# Reading a nanobody interface, substitution by substitution

The starting design is a 121-residue nanobody directed at a putative lipoprotein from Hallella multisaccharivorax.

Target sequence: MRHKKLLFLTLMTFFLTACHRATLEDMAAKTASDYTERYCPTPVEDFQRTDSITFDRGTHTFSYYYTLTGKIDDPAVIEKGEKQILATIIGSLKENTSMKDYKQAGYNFRYVYRSQKNGNVMIDKTFKQKDYK

Starting nanobody: EVQLVESGGGLVQPGGSLRLSCAASGSIKNVLLQAWYRQAPGKGRELVAGIFIFFLIFYADSVKGRFTISRDNAKNTLYLQMNSLRPEDTAVYYCAFRILSSDLFGWETYWGQGTLVTVSS

A model of the two together, with the target as the first chain:
């Protein structure tokens, strides 16, 4: 009797947890794919465009792919400014509330910046929960 | 949210000078670009000068050597010093800040209301 009741409570807890995880993953994947299909590649604005946003279910990682153009499409400029670019991004991640469920679940946020001139990656940084909590 | 208020526009003779100010409210640590744009009557809005990530300064070719962008971090204010003004500099000048959007998927530009600069005899 007690073992059946304990097993039933354990099974219910497992099912509720599994359903919540699947729903959040599905929401993340849909959000990324919907944005990419509707808007990407975006127009260039202020020397930058968004090429795509993806979500990887295996790593729970949002990836944001950008192309840099014009005056900032220069590896020396980006190398000099990389710390400030990353500080701007992490500051926004810390203050953001609309992605709260993903942040509380420990999802990762990856930012990739490429040169328009040659396609080379100039920044590829993943922020984990320890970085934005 | 960032709110931007421009000031300093007016009527000036050719060869004169003006200094535009853009007071920003709110945190700017998540700002990628701080810039001045202008829009002349019947024309599109064009970039005049900008500061990318708080250190990289750039100018439109038409204003190089005449205009200077700067900022005062203590006052949270962006400036545009305009010297040797010409009639073709006549436009509404807008301050703009580019900030990571609230959904973290894109970047948004916040605009001030604009300030009119008229260069005329």
């Amino acid at each position: 009797m007690r073992h059946k009741k304990l097993l039933f409570l354990t099974l219910m807890t497992f099912f509720l947890t599994a359903c919540h995880r699947a729903t959040l993953e599905d929401m993340a994947a849909k959000t990324a794919s919907d944005y990419t299909e509707r808007y990407c590649p975006t127009p260039v604005e202020d020397f930058q465009r968004t090429d795509s946003i993806t979500f990887d279910r295996g790593t729970h990682t949002f990836s944001y792919y950008y192309t840099l153009t014009g005056k900032i499409d220069d590896p020396a400029v980006i190398e000099k400014g990389e710390k400030q670019i990353l500080a701007t991004i992490i500051g926004s991640l810390k203050e953001n509330t609309s992605m709260k469920d993903y942040k509380q679940a420990g999802y990762n946020f990856r930012y990739v910046y490429r040169s328009q001139k040659n396609g080379n990656v100039m920044i590829d940084k993943t922020f984990k929960q320890k970085d934005y909590k | 949210e960032v709110q931007l208020v421009e000031s300093g526009g007016g009527l000036v003779q050719p060869g004169g000078s003006l200094r535009l100010s853009c007071a920003a409210s709110g945190s700017i640590k998540n700002v990628l670009l701080q810039a001045w744009y202008r829009q002349a009557p019947g024309k599109g809005r064009e970039l005049v000068a900008g500061i990318f990530i708080f250190f990289l300064i750039f100018y439109a070719d038409s204003v190089k050597g005449r205009f200077t962008i700067s900022r005062d971090n203590a006052k949270n204010t962006l400036y545009l010093q305009m010297n040797s003004l010409r009639p073709e500099d006549t436009a509404v000048y807008y301050c703009a800040f580019r900030i990571l959007s609230s959904d973290l998927f894109g970047w948004e530009t916040y605009w001030g209301q604009g300030t009119l600069v008229t260069v005329s005899s």

Residues are numbered sequentially along each chain, with no antibody numbering scheme. All structures and effects on binding here are computed estimates, not measurements.

The nanobody's CDR2 loop lays hydrophobic side chains against the target's I72 and the helical stretch from V77 to I85. CDR3 reaches a surface lined by the target's Y35, Y64, Y66, L93 and M99, while its R98 forms salt bridges with the target's acidic E45 and D46. CDR1 and the framework add further contacts.

Each candidate is compared with the parent sequence, meaning the best design so far. Substitutions always refer to the nanobody.

## 1. F55N

F55, in CDR2, rests on the target's K80 and G81. Is F55N predicted to be affinity-enhancing, affinity-reducing or neutral?

Prediction: Affinity-reducing. No reliable pose emerges, so new contacts are unknown. A small polar amide probably cannot replace a flat ring lying against a helix, where glycine leaves room for close approach.

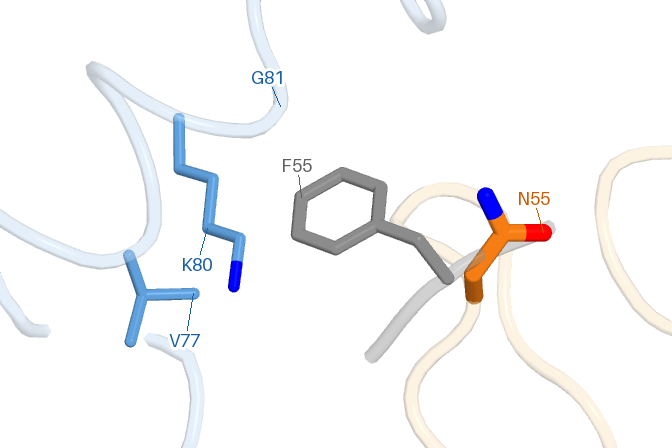
F55N beside target V77, K80 and G81, with the old side chain gray, the new one orange and target residues blue. Throughout, dashed lines are the polar contacts of just the one model drawn; a bond that most other predictions lack is treated as absent in the text.

## 2. L56Q/L100K

L56 in CDR2 touches the target's V77, and L100 in CDR3 touches its S92. With L56Q/L100K, would the modelled complex be more or less stable?

Prediction: Less stable. The placement becomes uncertain. Both substitutions put polar groups where leucine was packing, which may be costly, but their effects cannot be separated.

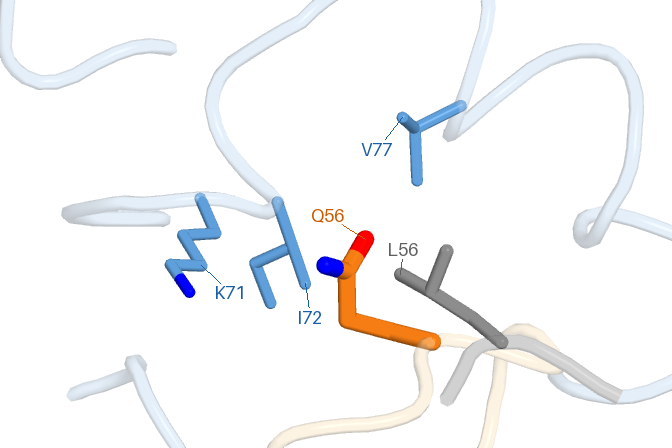
L56Q with target K71, I72 and V77.

## 3. F55D/L104F

F55 lies on the target's K80 and G81. CDR3's L104 nestles against target S92, L93, N96 and M99, and its backbone hydrogen-bonds to Y64. Does F55D/L104F compromise recognition?

Prediction: Yes, recognition is compromised, and no trustworthy pose remains. Although aspartate could in principle pair with the target's K80, losing the F55 ring may explain the result without any help from L104F.

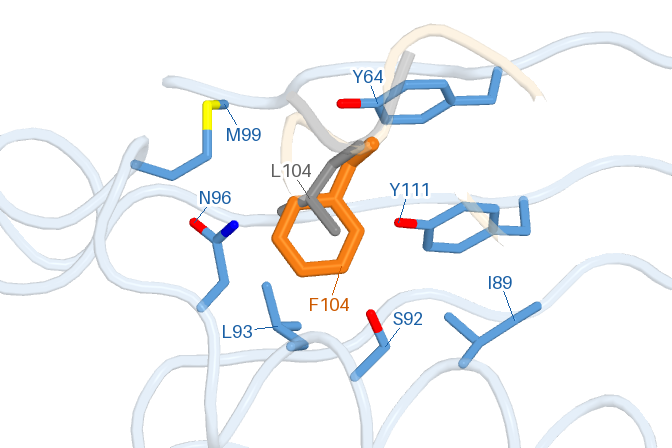
L104F with target Y64, S92, L93, N96 and M99.

## 4. I53E/F55D/F105W

In CDR2, I53 contacts the target's G81, Q84 and I85, beside F55 on K80 and G81. CDR3's F105 sits among target T31, Y35, I53, F62, Y64 and M99. How would you classify the predicted effect of I53E/F55D/F105W on affinity?

Prediction: Affinity-reducing. The docking is too uncertain to read. Two carboxylates on a hydrophobic loop face are a plausible cause, and the tryptophan cannot be judged separately.

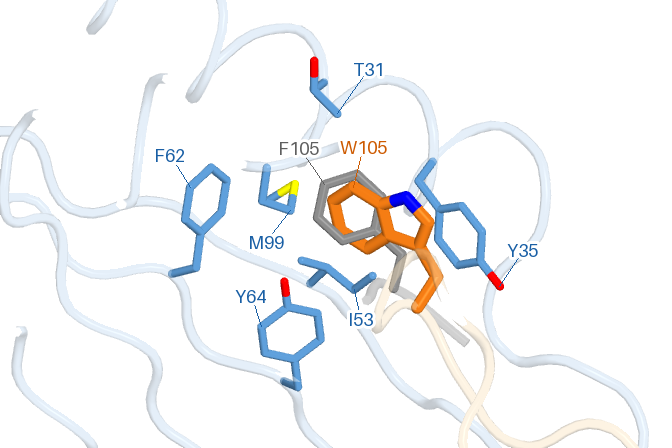
F105W with target T31, Y35, I53, F62, Y64 and M99.

## 5. F55T/L56M/W107Y

F55 and L56 cover the target's K80, G81 and V77, while CDR3's W107 lies against its Q48, Y66, T88 and I89. Would F55T/L56M/W107Y make the modelled complex more or less stable?

Prediction: Less stable, without a dependable pose. Methionine and tyrosine are fairly conservative replacements, so suspicion falls again on the missing F55 ring, though any of the three could contribute.

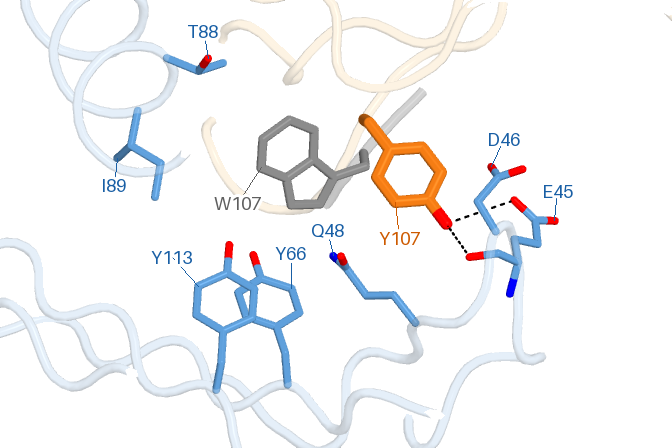
W107Y with target Q48, Y66, T88 and I89.

## 6. D103W/F105L

In CDR3, D103 only grazes the target's N96, S98 and M99, while F105 occupies the patch around its Y35 and Y64. Does D103W/F105L compromise recognition?

Prediction: No, recognition improves greatly, and this becomes the parent sequence. W103 packs against the target's Y35 and makes a backbone hydrogen bond to S98. L105 settles among target S92, L93, N96, M99 and F109, with a backbone hydrogen bond to Y111.

That is largely the site L104 occupied, so the loop appears to have shifted into a better fit, even though R98 loses its salt bridge to target E45. Neither substitution can take the credit alone.

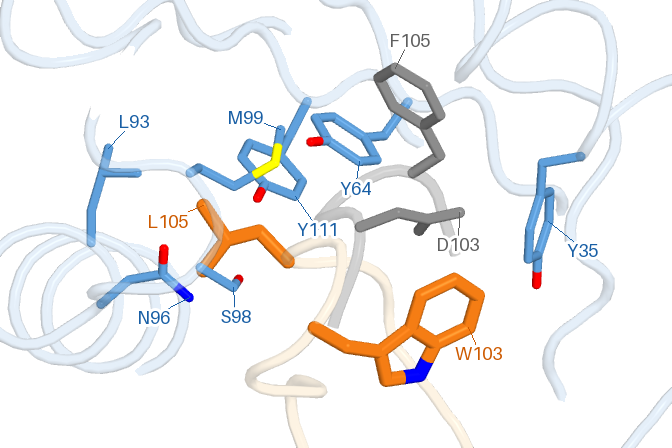
D103W/F105L, with the old binder laid onto the new pose, near target Y35, L93, S98, M99 and Y111.

## 7. G106V

G106, in CDR3, lies only loosely near the target's Y64 and Y66. Should G106V be predicted to enhance affinity, reduce it or leave it unchanged?

Prediction: Affinity-enhancing, so it joins the parent sequence. Valine contacts the target's Y35, I53, Y64 and Y66. It probably fills a hydrophobic space that glycine left empty and may stiffen the loop, outweighing some contacts lost in CDR1 and CDR2.

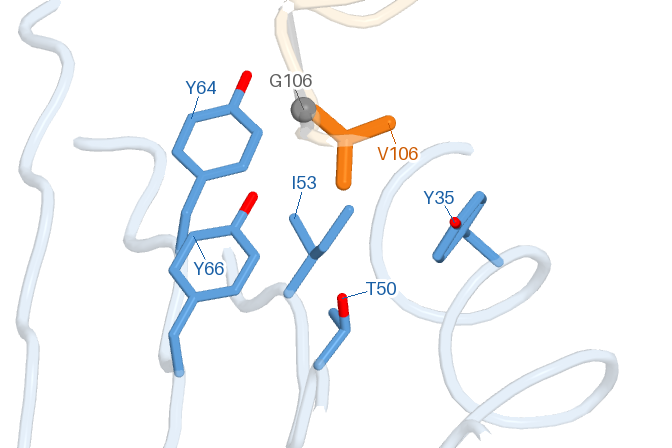
G106V with target Y35, I53, Y64 and Y66.

## 8. W103P/W107P

W103 makes a backbone hydrogen bond to the target's S98. W107 packs against target Y66, T88 and I89, and hydrogen-bonds to Y113 and, through the backbone, Y66. With W103P/W107P, is the modelled complex more or less stable?

Prediction: Much less stable. P103 keeps the S98 bond, but P107 retains only packing against Y66. Proline has neither tryptophan's broad surface nor a backbone NH to donate, which likely matters at 107, although both prolines may distort the loop.

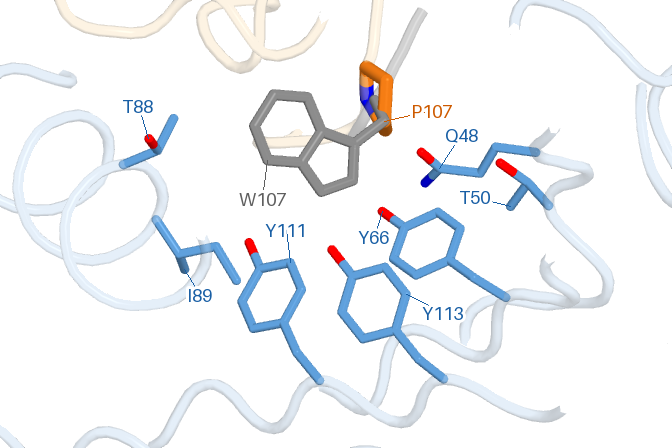
W107P with target Y66, T88, I89 and Y113.

## 9. F52W

F52, in CDR2, contacts the target's I72 and V77. Does F52W compromise recognition?

Prediction: No, recognition is essentially unaffected, and the parent sequence stays. Tryptophan keeps both contacts and also reaches target I78, G81 and I85. There seems to be room for it, but the contacts do not explain why the extra packing brings no gain.

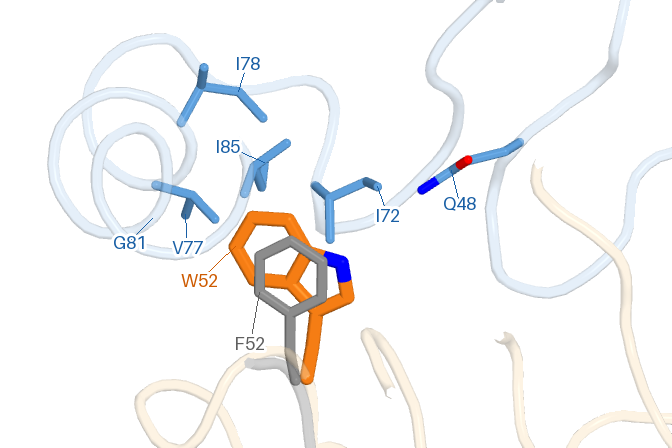
F52W with target I72, V77, I78, G81 and I85.

## 10. E108S

E108, in CDR3, hydrogen-bonds to the target's Y35. Which class fits the predicted affinity of E108S: enhanced, reduced or unchanged?

Prediction: About unchanged, so E108 stays. Serine makes no lasting target contact. The lost bond is presumably worth little, as is common when water can substitute for a partner.

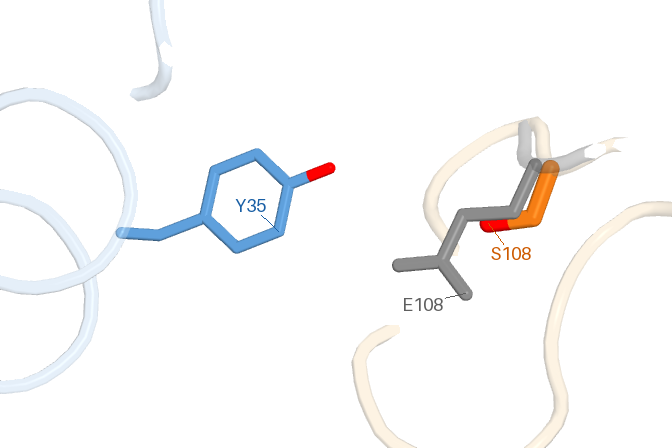
E108S with target Y35.

## 11. L100I

L100 now packs against the target's I89, S92 and Y111. If L100I went into the nanobody, would the modelled complex be more or less stable?

Prediction: About equally stable, and leucine is retained. Isoleucine touches the same residues, suggesting that this site accepts either branching pattern in an aliphatic side chain of this size.

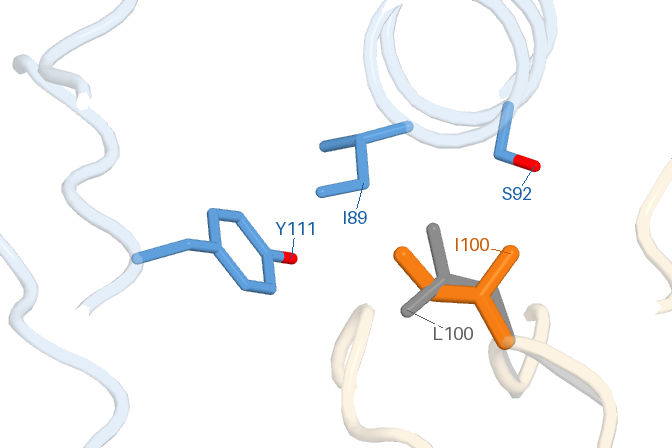
L100I with target I89, S92 and Y111.

## 12. L32K/E108L

L32 in CDR1 leans on the target's I85, and E108 bonds to its Y35. Does L32K/E108L compromise recognition?

Prediction: Yes, severely. K32 still touches I85 and hydrogen-bonds to target Q48, while R98 loses its own bond to Q48. L108 hardly reaches Y35. Since E108S gave up the Y35 bond harmlessly, a lysine charge beside hydrophobic I85 is the likelier culprit, though leucine at 108 could carry its own cost.

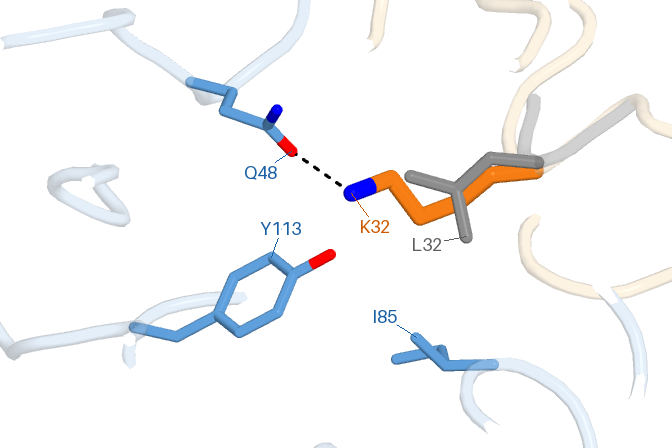
L32K with target Q48, I85 and Y113.

## 13. N30T/F97G/L105N

CDR1's N30 brushes the target's T88 and S92, and CDR3's F97 brushes its D46. L105 fills the site around target L93, M99 and F109, with a backbone bond to Y111. Is N30T/F97G/L105N predicted to be affinity-enhancing, affinity-reducing or neutral?

Prediction: Neutral, so none is carried forward. T30 and G97 remain marginal. N105 keeps the backbone bond and packs only against target S92 and L93, but adds hydrogen bonds to S92 and Y111. These polar partners may compensate for the lost hydrophobic contact.

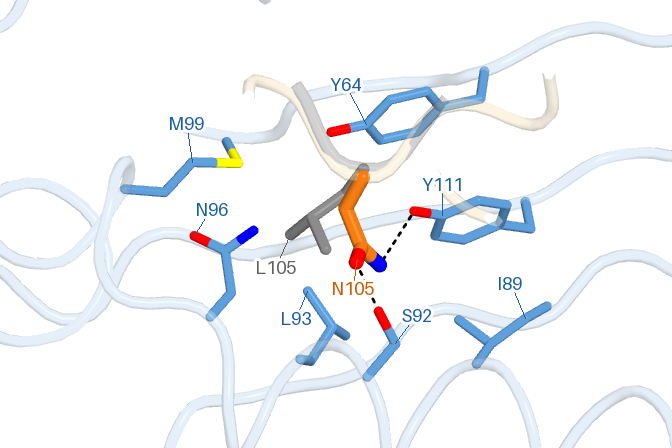
L105N with target S92, L93, M99 and Y111.

## 14. R98L

R98, in CDR3, now lies against the target's D46 and Q48 and hydrogen-bonds to Q48. Would R98L leave the modelled complex more or less stable?

Prediction: More stable, and it enters the parent sequence. Leucine packs against Q48, which W107 now touches too. Arginine had already lost its salt bridges, so leucine may spare the cost of partly burying a poorly paired charge.

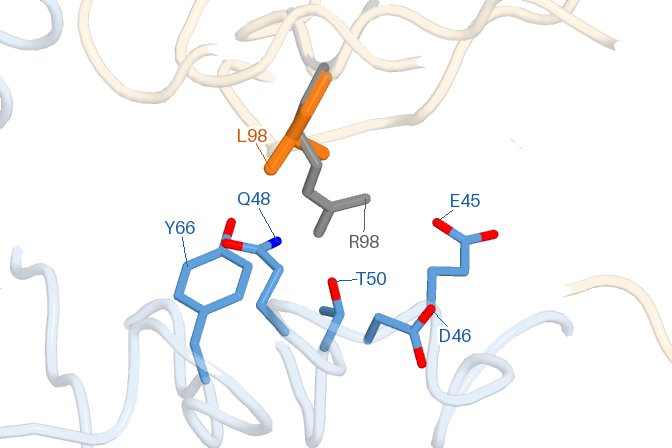
R98L with target E45, D46 and Q48.

## 15. I28N/L33N/T109R

In CDR1, I28 has no persistent target contact, and L33 touches the target's F47. CDR3's T109 also lacks a lasting partner. Does I28N/L33N/T109R compromise recognition?

Prediction: No, recognition improves, and all three are carried forward. N28 stays clear of the target, N33 hydrogen-bonds to its D46, and R109 forms salt bridges with its E45 and D46. F52 moves from target I72 onto D46 and F47, while K29 loses a salt bridge to target E95. Better pairing with the acidic loop is the likely benefit, but no substitution is tested alone.

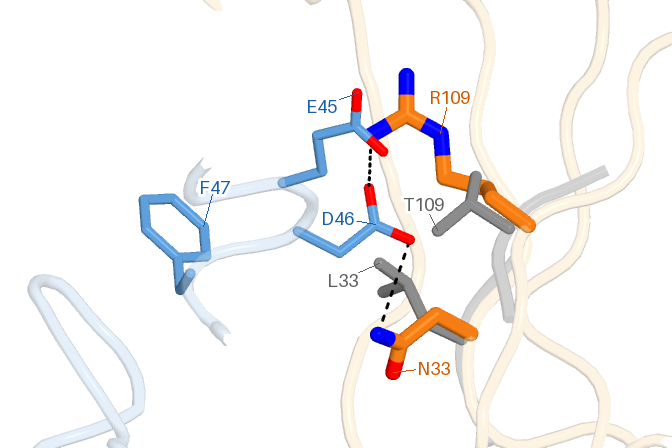
T109R and L33N with target E45, D46 and F47.

## 16. L100F

L100 at this point contacts the target's I89. How would you classify the predicted effect of L100F on affinity?

Prediction: Affinity-reducing. The ring touches more of the target, adding T88, S92 and Y111. However, N33 loses its bond to target D46, and W103 and L104 lose packing against target Y35 and T31. Unlike isoleucine, phenylalanine may be bulky enough to nudge its neighbors out of place.

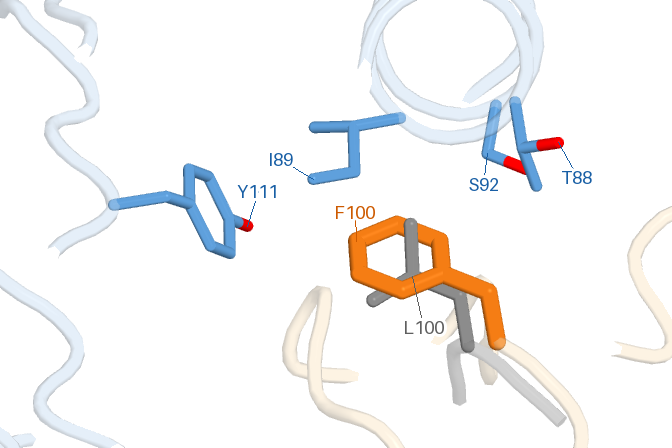
L100F with target T88, I89, S92 and Y111.

## 17. K29I/F55G/L98K

CDR1's K29 skims the target's T88, F55 rests on its V77 and K80, and L98 is now only lightly in touch with its D46 and Q48. With K29I/F55G/L98K, is the modelled complex more or less stable?

Prediction: Much less stable. I29 finds no steady partner, and G55 scarcely reaches target Q84. K98 hydrogen-bonds to the backbone of target E45, but N33 loses its bond to D46. Removing the F55 ring and restoring a positive charge at 98 both fit earlier signs of trouble, though their shares are unknown.

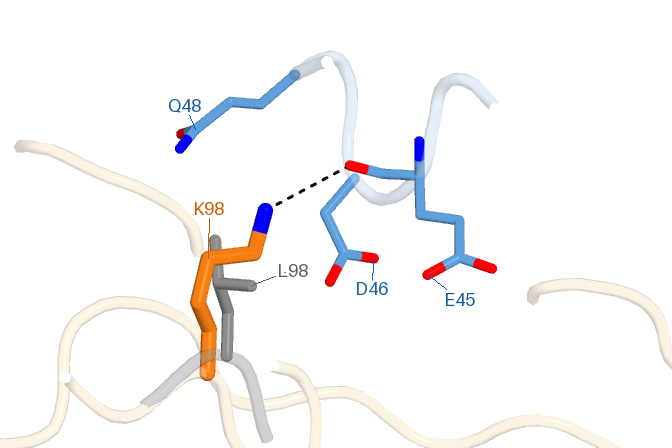
L98K with target E45, D46 and Q48.

## What this target wants from a binder

The best design is candidate 15, which carries I28N/L33N/R98L/D103W/F105L/G106V/T109R. It has a confidently modelled interface and is predicted to bind far better than the start.

Final nanobody: EVQLVESGGGLVQPGGSLRLSCAASGSNKNVLNQAWYRQAPGKGRELVAGIFIFFLIFYADSVKGRFTISRDNAKNTLYLQMNSLRPEDTAVYYCAFLILSSWLLVWERYWGQGTLVTVSS

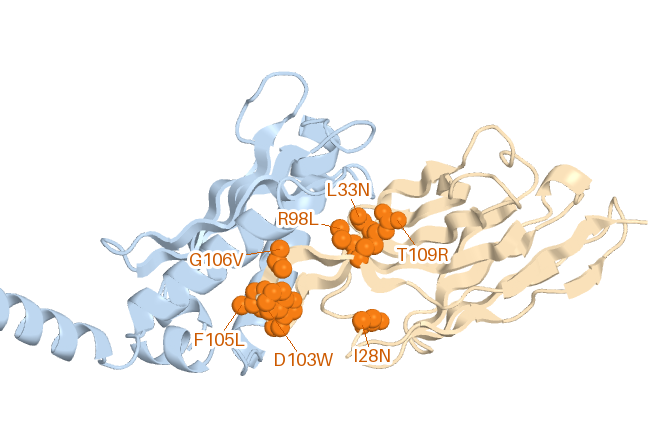
The final complex, with the target pale blue, the nanobody pale orange and side chains that differ from the start as orange spheres.

The predictions favor a hydrophobic CDR3 stretch from 103 to 107, anchored by backbone hydrogen bonds to the target's S98, Y64, Y111 and Y66. It places tryptophans at 103 and 107, leucine at 104 and a compact valine at 106 among the target's tyrosines. Position 105 takes leucine, with asparagine tolerated in one combination, while 100 suits leucine or isoleucine.

In CDR2, they favor hydrophobic side chains against the target's I72 and its V77 to I85 helix, particularly phenylalanine at 55, since every candidate replacing it fares worse. At the target's acidic E45 and D46, they favor asparagine at 33 together with arginine at 109, and an uncharged leucine at 98.

They weigh against small or polar residues at 55 and phenylalanine at 100. On evidence from combined substitutions only, they also discourage prolines at 103 and 107 and lysine at 32. Above all, they favor contacts that fit the surrounding interface, since simply touching more target residues brings no gain at 52 and a loss at 100.